A lysine at the start of a helix, the first of an adjacent pair, is the most distinctive residue of this site on a bacterial thioredoxin family protein. The binder is an antibody Fv made of VH and VL. Nothing here comes from an assay: the structures and all effects on binding are a model's predictions.

Target sequence: MVKIEVLGTGCKKCEALTEAAKTAVESLGLDGQIEKITAISEITKRGVMLTPALAVNGAVVVQGKVPDVDDLCALIKKASEK

Starting design: VH: QVQLVQSGAELKKPGASVKLSCKASGYTFSDSFMSWVKQATGQGLEWIGEIAPGVNKVYYNEKFKGRATLTADKSTSTAYMELRSLRSEDSAVYFCARDSDPSGMDIWGTGTTVTVSS VL: DIQMTQSPSSLSASVGDRVTITCKASDHIDDHLAWYQQKPGQAPRLLISGGSTLQTGVPSRFSGSGTGKDYTLTISSLQPEDFATYYCQQDYSETDTFGGGTKVEIK

Structure prediction before any mutation:
């Protein structure tokens, strides 16, 4: 099971990244859990400077942008294979 | 360098449609949202909507929903705004702008003037 | 929609004056607020993002402050090139909204 965290305070860009992450996990055929992290203290603890951000198994792979779904698939796949 | 190059001025009659283009260069087009902003002569800024090319989502100002259509072509890094059923109050300069995080439009096109007259 | 009430709508000031422009949101926008400068015939220029983050190349006399619903743009010592119209903008909700603008004129 791959742990996906979307970090952000609930803006439309955070929602777009969440939706893109759901699509990417489905496309990869992964059994993934997507959680939203909205508390500023928790976002800061993860070293996130720019929201929205995406973490895969605790590693931040995206900050401050909403990538193309294909790029997001590559990022999630690479991070999940560590 | 990051650039947004907008299409040329348009002269239209009431009831017509217009489709404006905004070609991006110098950054990864699908990483950022692209906003469209209207400014009539001597008036403030009015957000029309924005598109997230990477995830194919579009957000509209309710005032323009049903008349405006935002699209993007990732292969040419070009955003489009179509406005239908033009009226004289649609005469304005229309800007495209790259939306950055956490908020703010950090790169703007120079605008396209649309004039609607009988 | 979150309405942005910007005040004043215009002001006259002298070079060297401290200028304060306010923007009030109708609901909490969680620092999703930007400030823009616009001169006639030009596109707007982003000055401040995230309520308080100064953009590269913007003079340090510009500062942004505030949280929740109430935000302020301050120009600590007005310069001749600062005579322009200033706008705030929120992008917290699905609908972005701009304030009505503040025209800063030379006295």
């Amino acid at each position: 099971m791959v742990k996906i965290e979307v970090l952000g305070t609930g803006c439309k860009k955070c929602e777009a990244l969440t939706e893109a992450a759901k699509t990417a996990v489905e496309s990869l055929g992964l059994d993934g859990q997507i959680e939203k992290i909205t508390a500023i203290s928790e976002i800061t603890k993860r070293g996130v400077m720019l929201t929205p951000a995406l973490a895969v198994n605790g590693a931040v792979v995206v900050q401050g942008k909403v990538p193309d779904v294909d790029d997001l698939c590559a990022l999630i796949k690479k991070a999940s294979e560590k | 360098q990051v650039q947004l190059v907008q299409s040329g001025a348009e002269l239209k009659k009431p009831g017509a449609s217009v489709k404006l283009s905004c070609k991006a260069s110098g950054y990864t087009f699908s990483d950022s949202f692209m906003s469209w902003v209207k400014q009539a002569t001597g008036q403030g800024l009015e957000w029309i909507g924005e598109i997230a090319p990477g995830v194919n989502k579009v957000y509209y100002n309710e005032k323009f929903k049903g008349r405006a259509t935002l699209t993007a072509d990732k292969s040419t890094s070009t955003a489009y705004m179509e406005l239908r059923s033009l009226r004289s109050e649609d005469s304005a300069v229309y800007f495209c702008a790259r939306d950055s995080d956490p908020s703010g439009m950090d790169i703007w096109g120079t605008g396209t003037t649309v004039t609607v007259s009988s | 929609d979150i309405q942005m009430t910007q005040s004043p709508s215009s002001l006259s000031a002298s070079v060297g004056d401290r200028v304060t422009i306010t923007c009030k949101a109708s609901d909490h926008i969680d620092d999703h607020l930007a400030w823009y400068q616009q001169k006639p015939g030009q596109a707007p220029r982003l000055l401040i993002s995230g309520g308080s983050t100064l953009q590269t190349g913007v003079p340090s006399r510009f500062s942004g402050s505030g949280t929740g619903k109430d935000y302020t743009l301050t120009i600590s010592s007005l310069q001749p090139e600062d005579f322009a119209t200033y706008y705030c903008q929120q992008d917290y909700s699905e609908t972005d909204t701009f304030g009505g603008g503040t025209k800063v004129e030379i006295k």

Numbering is sequential along each chain rather than by an antibody scheme, and residues without a VH or VL label belong to the target. At the start, that lysine, Lys12, forms salt bridges with VH Glu50 and VL Asp96 and lies against VH Tyr59. Its neighbor Lys13 pairs with VH Asp99 and VL Asp91. Each mutant is built on, and compared with, the best design so far, called the working design.

With VH p.Gly54Asp + VL p.Asp96Leu, computed binding goes down. Beforehand, VH Gly54 in CDR-H2 shares a backbone hydrogen bond with Val69, and VL Asp96 in CDR-L3 offsets the charge of Lys12. The mutant cannot be placed reliably on the target. Crowding at the glycine or loss of the salt bridge could be responsible, and both swaps are dropped.

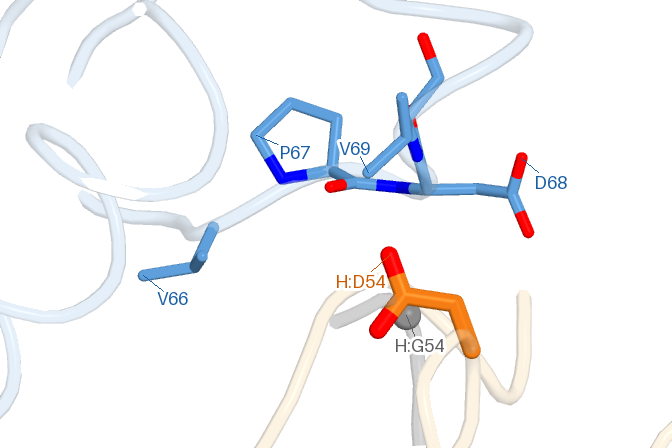
VH p.Gly54Asp is overlaid on the earlier pose near Val66, Pro67, Asp68 and Val69, with the old side chain gray, the new one orange and target residues blue. Dashes in these pictures mark polar contacts in a single prediction; the text counts only contacts that most of the models share.

The mutant VH p.Asp31Gly + VH p.Tyr59Met comes out behind in the prediction. It removes the CDR-H1 carboxylate that pairs with Lys65 and replaces the CDR-H2 ring resting on Lys12 with a flexible chain. No dependable binding geometry emerges, and the cost of each swap cannot be separated.

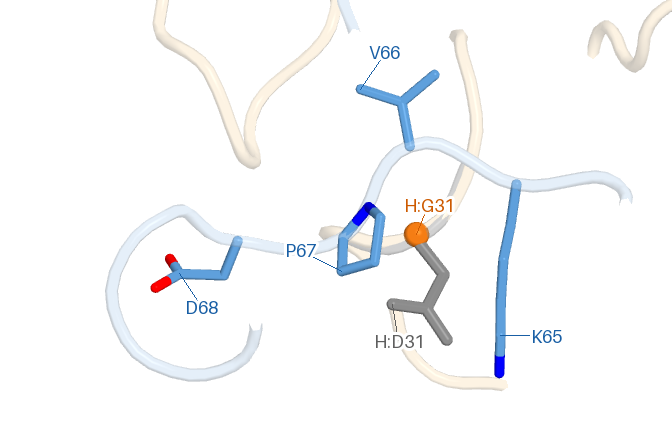
VH p.Asp31Gly is overlaid on the earlier pose beside target residues Lys65 to Asp68.

VH p.Ser30Trp is predicted to weaken binding. The serine, in CDR-H1, only grazes Val66, Pro67 and Asp68. A bulky indole may not fit so close to this loop, although the mutant's placement is too uncertain to show a clash.

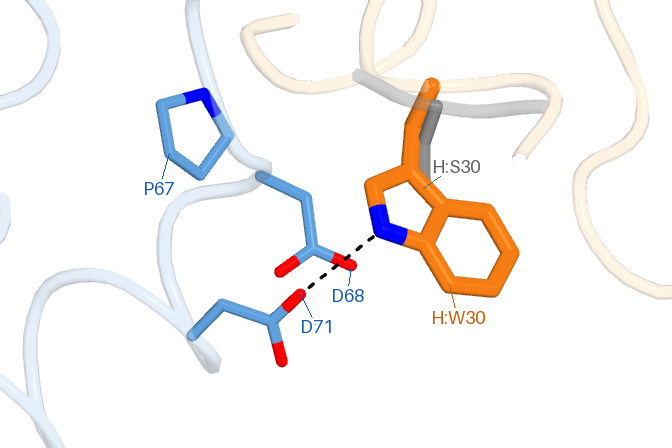
VH p.Ser30Trp appears with target Pro67, Asp68 and Asp71.

VH p.Asp99Thr, in CDR-H3, leaves computed binding about the same. Threonine rests against Lys13 where aspartate forms a salt bridge, and the bridge from VL Asp91 to that lysine also disappears. Charge pairing with Lys13 therefore seems replaceable by packing. The starting sequence remains the working design.

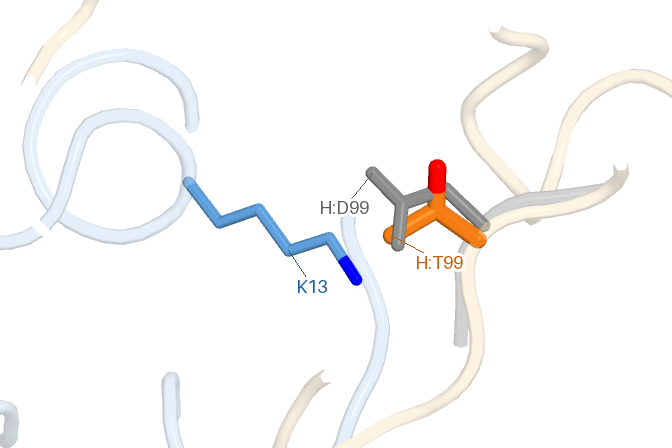
VH p.Asp99Thr is shown next to target Lys13.

Computed binding goes down with VH p.Tyr59Gly. Glycine offers nothing in place of the ring that lies against Lys12, and the model settles on no clear complex. Because this swap stands alone, it suggests that the tyrosine matters, perhaps as a broad surface for the lysine's aliphatic stem.

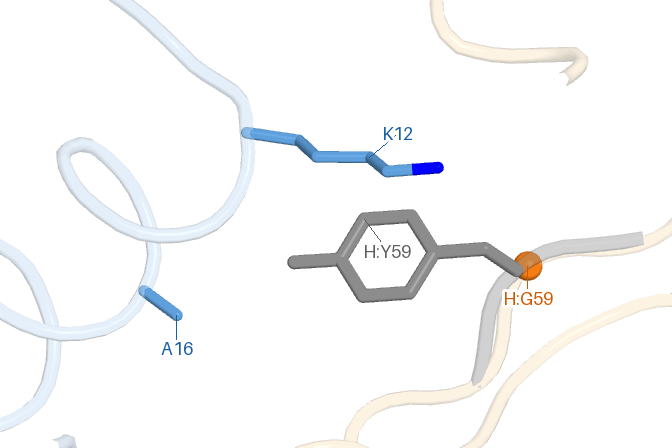
VH p.Tyr59Gly is shown with target Lys12 and Ala16.

VL p.Asp96His comes out behind the working design in the prediction. Histidine is larger than aspartate and mostly neutral, so it cannot reproduce the salt bridge to Lys12, and the mutant has no trustworthy pose. A need for negative charge here would fit both this result and the earlier mutant carrying leucine.

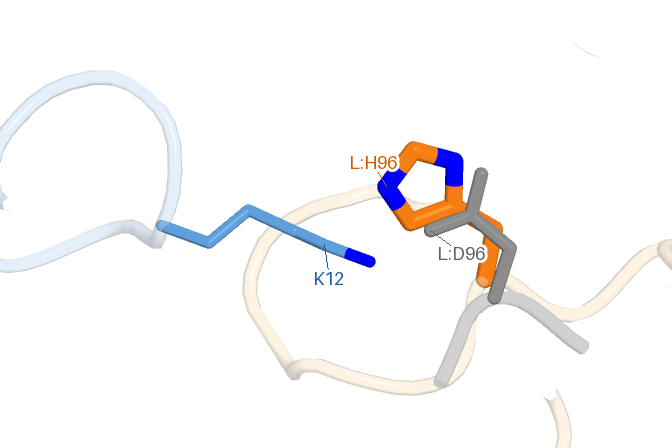
VL p.Asp96His is drawn beside target Lys12.

VH p.Met105Leu is predicted to strengthen binding and enters the working design. Neither side chain at this CDR-H3 position keeps a steady contact with the target. Elsewhere, VH Asp31 loses its backbone hydrogen bond with Val66, and VL Asp91 loses its salt bridge with Lys13. The contacts do not explain the gain.

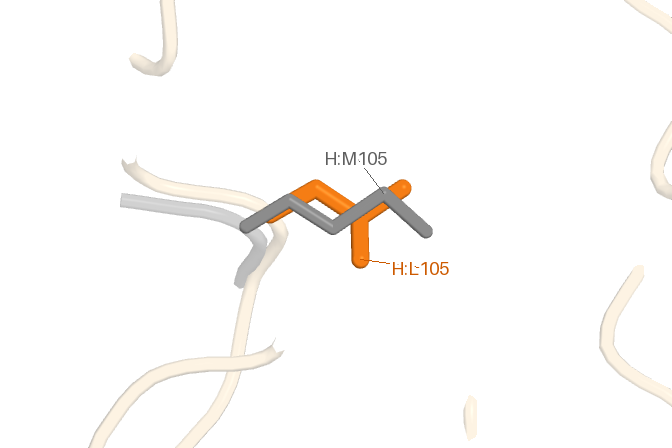
VH p.Met105Leu is shown with no target residue close enough to draw.

For VL p.Asp91Phe + VL p.Glu94Arg, the prediction is essentially unchanged, and the CDR-L3 pair is not kept. VL Asp91 by now only brushes Lys12, and phenylalanine finds no lasting partner. VL Glu94 hydrogen-bonds to Lys12 through its backbone, whereas arginine forms a salt bridge with Glu15. Around Lys13, VH Asp99 gains a backbone hydrogen bond, VH Ser100 loses one and VH Asp101 gains packing, while VL His32 comes away from Cys11. These gains and losses may cancel.

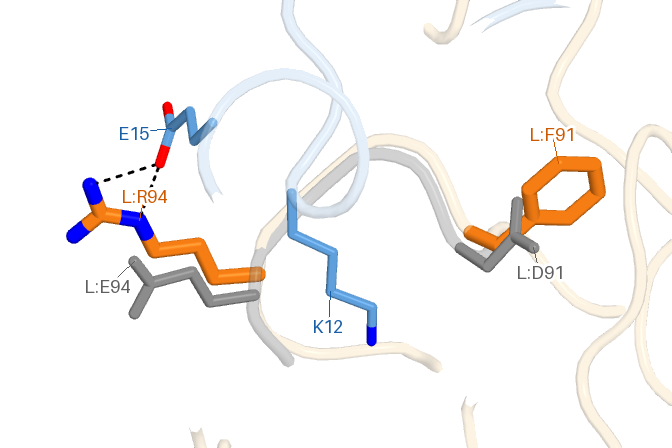
VL p.Asp91Phe + VL p.Glu94Arg appears with target Lys12 and Glu15.

VH p.Ser100Ala comes out about level in the prediction and is not carried forward. Serine and alanine make the same hydrogen bond from the CDR-H3 backbone to Lys13. That bond needs no hydroxyl, which probably explains the tolerance.

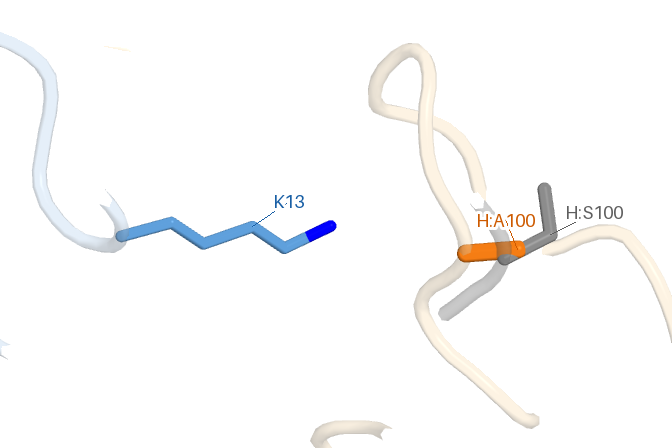
VH p.Ser100Ala is drawn next to target Lys13.

With VH p.Tyr59Arg + VH p.Ser100Val, computed binding goes down sharply. The original residues pack against Lys12 and hydrogen-bond to Lys13, respectively, but the mutant's contacts cannot be assigned with confidence. Arginine would bring positive charge toward the lysines, and branched valine might strain CDR-H3 where alanine does not. Either could contribute.

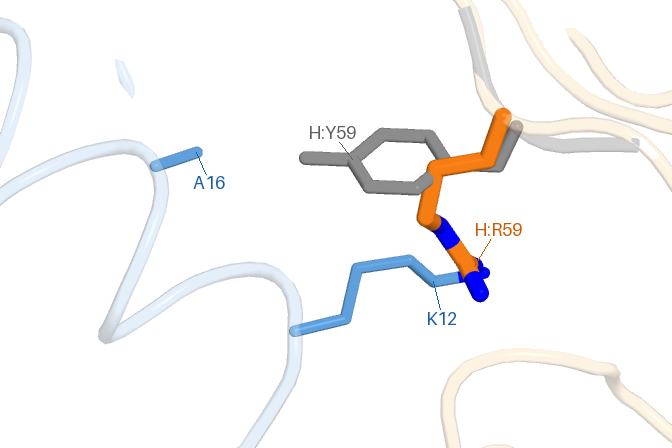
VH p.Tyr59Arg is overlaid on the earlier pose near target Lys12 and Ala16.

VH p.Phe33Asp is predicted to weaken binding greatly. In the working design, this CDR-H1 ring nestles against Lys12, Lys13 and Val66, spanning helix and loop. With aspartate, no reliable complex is found. Although an acid might seem suited to the lysines, the position appears to need a large nonpolar surface.

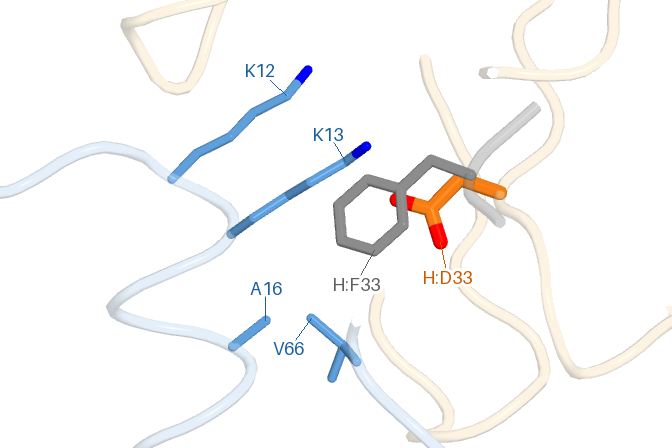
VH p.Phe33Asp is shown among target Lys12, Lys13, Ala16 and Val66.

The mutant VH p.Asp101Ala comes out ahead in the prediction and becomes the working design. Aspartate at this CDR-H3 position lies against Gly64 and Lys65 without forming a salt bridge. Alanine keeps only the Gly64 contact, and VH Val55 also loses touch with Val66. The gain despite reduced contact may reflect the cost of stripping water from an unpaired carboxylate.

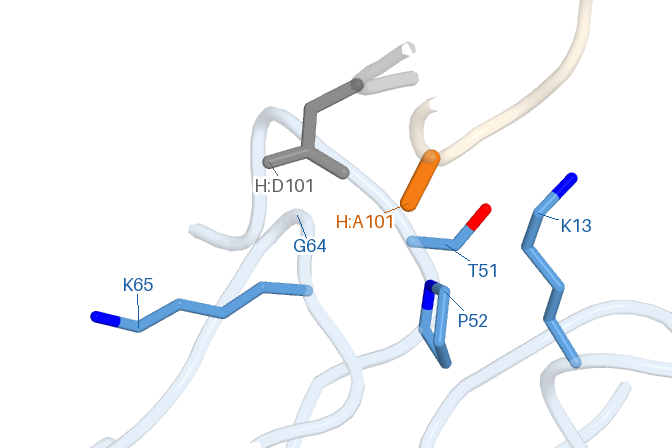
VH p.Asp101Ala appears with target Lys13, Thr51, Pro52, Gly64 and Lys65.

Computed binding goes up with VH p.Val55Ile, and the swap is kept. Valine in CDR-H2 touches Ala20 and Val69, whereas isoleucine reaches Ala16, Val66 and Val69. Its extra carbon plausibly fills the nonpolar patch between helix and loop more fully. VH Ser30 also gains a hydrogen bond to Asp68.

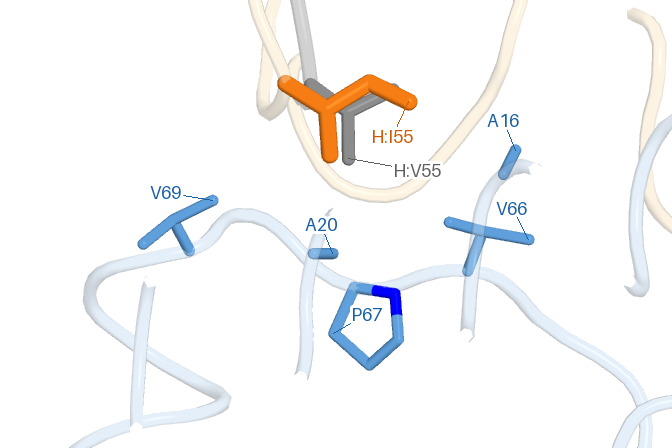
VH p.Val55Ile is shown among target Ala16, Ala20, Val66, Pro67 and Val69.

VL p.Asp30His + VL p.Ser93Tyr is predicted to strengthen binding, and both swaps join the working design. In CDR-L1, histidine gives up the aspartate's faint contact with Thr9. In CDR-L3, tyrosine only skims Lys12, as serine does. The new contacts belong to neighbors: VL His32 hydrogen-bonds to Thr9, and VL Tyr92 packs against it. The benefit may come from a shift in these loops, and neither swap can be credited alone.

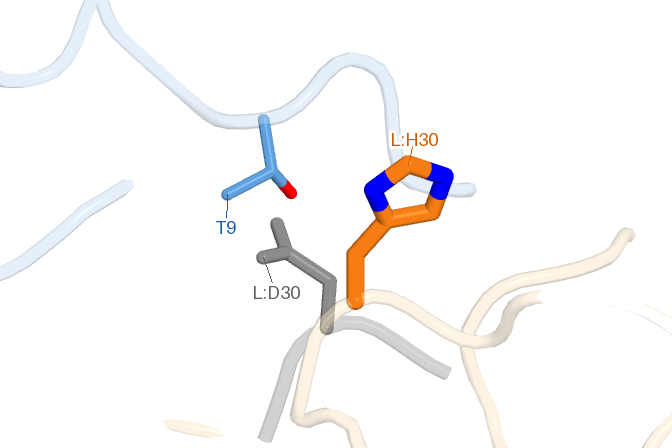
VL p.Asp30His is drawn with target Thr9.

VH p.Lys57Glu comes out far behind in the prediction. The CDR-H2 lysine forms a salt bridge with Glu19, while glutamate holds no stable contact. Reversing the charge probably turns attraction into repulsion at this acidic spot on the helix.

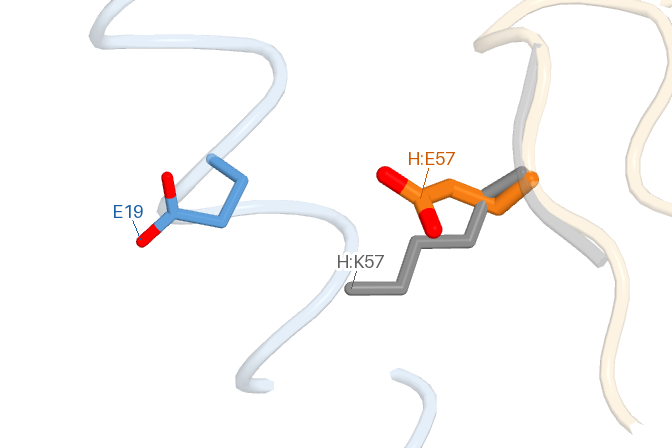
VH p.Lys57Glu is shown with target Glu19.

Under VH p.Ala101Asp + VL p.His32Arg, computed binding goes down. The restored aspartate again lies against Gly64 and Lys65. In CDR-L1, arginine keeps the histidine's packing with Cys11, trades the Thr9 hydrogen bond for one to the Thr51 backbone, and brings its positive charge close to Lys13. Undoing a favorable swap could account for the decline, so the arginine's own effect is unresolved.

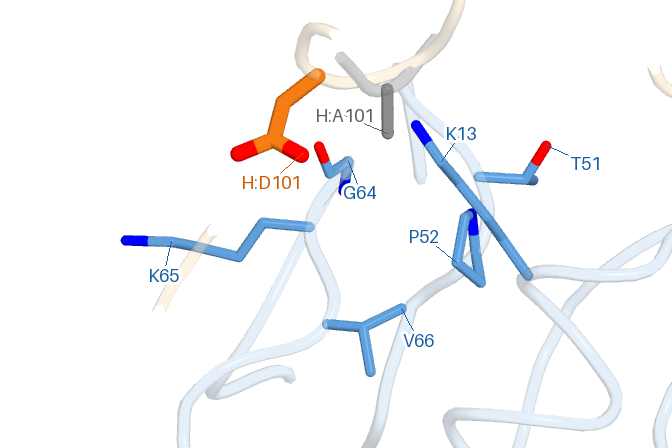
VH p.Ala101Asp appears with target Lys13, Thr51, Pro52, Gly64, Lys65 and Val66.

VH p.Tyr59Ser sends computed binding steeply down. Serine fails to keep the tyrosine's contact with Lys12, and VL Glu94 loses its backbone hydrogen bond to the same lysine. A new salt bridge from VH Asp99 to Lys12 does not make up the difference, suggesting that this lysine needs packing as well as opposite charge.

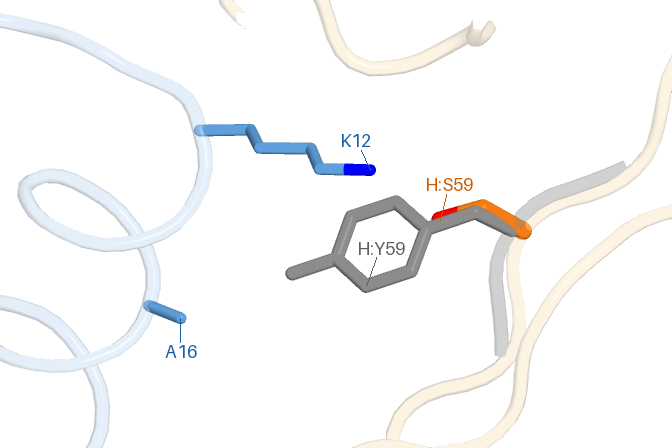
VH p.Tyr59Ser is drawn with target Lys12 and Ala16.

VH p.Gly54Lys is predicted to weaken binding severely. Glycine bonds backbone to backbone with Val69, and with lysine the Fv has no well-defined position on the target. Mutants with either charge here fall behind, which points to limited room or a backbone shape that favors glycine, though only lysine is tested alone.

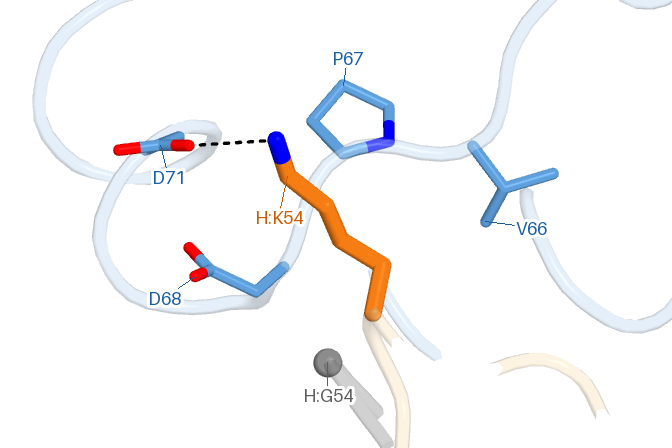
VH p.Gly54Lys is shown near target Val66, Pro67, Asp68 and Asp71.

The best design overall carries VH p.Val55Ile + VH p.Asp101Ala + VH p.Met105Leu + VL p.Asp30His + VL p.Ser93Tyr. It comes out far ahead of the start in the prediction, and its interface is modelled with confidence.

Final design: VH: QVQLVQSGAELKKPGASVKLSCKASGYTFSDSFMSWVKQATGQGLEWIGEIAPGINKVYYNEKFKGRATLTADKSTSTAYMELRSLRSEDSAVYFCARDSAPSGLDIWGTGTTVTVSS VL: DIQMTQSPSSLSASVGDRVTITCKASDHIHDHLAWYQQKPGQAPRLLISGGSTLQTGVPSRFSGSGTGKDYTLTISSLQPEDFATYYCQQDYYETDTFGGGTKVEIK

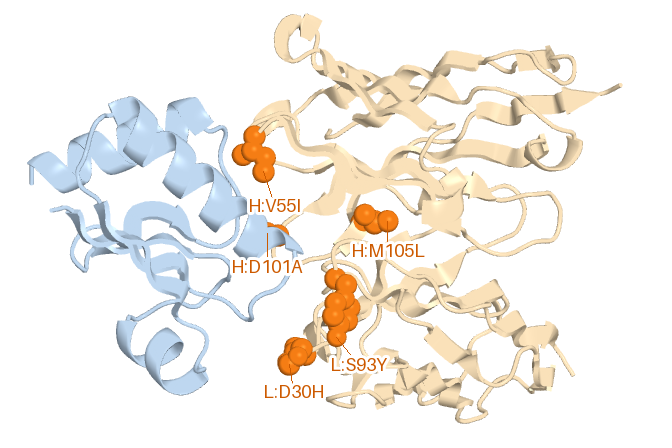
The whole final complex shows the target in pale blue, the binder in pale orange and the side chains that differ from the start as orange spheres.

The predictions favor a binder that surrounds Lys12 with both acids and an aromatic ring, supplied here by VH Glu50, VL Asp96 and VH Tyr59. Lys13 appears less demanding, since threonine can stand in for VH Asp99. The nonpolar surface around Ala16, Val66 and Val69 suits the ring of VH Phe33 and the branched chain of VH Ile55, with VH Gly54 allowing the backbones to meet. Glu19 calls for a positive partner, VH Lys57, and Gly64 for a small neutral one, VH Ala101.

In the final model, VL His32 and VL Tyr92 cover the loop from Thr9 to Cys11, VH Ser30 and the framework residue VH Lys74 hold Asp68, and VH Asp31 pairs with Lys65, although most of these contacts are not tested singly. The predictions also favor VH Leu105 and the combination of VL His30 and VL Tyr93, which make little or no direct contact. They disfavor losing the rings of VH Phe33 or VH Tyr59, adding bulk at VH Ser30 or VH Gly54, removing the charge of VL Asp96, reversing that of VH Lys57, and returning an acid to the position facing Gly64.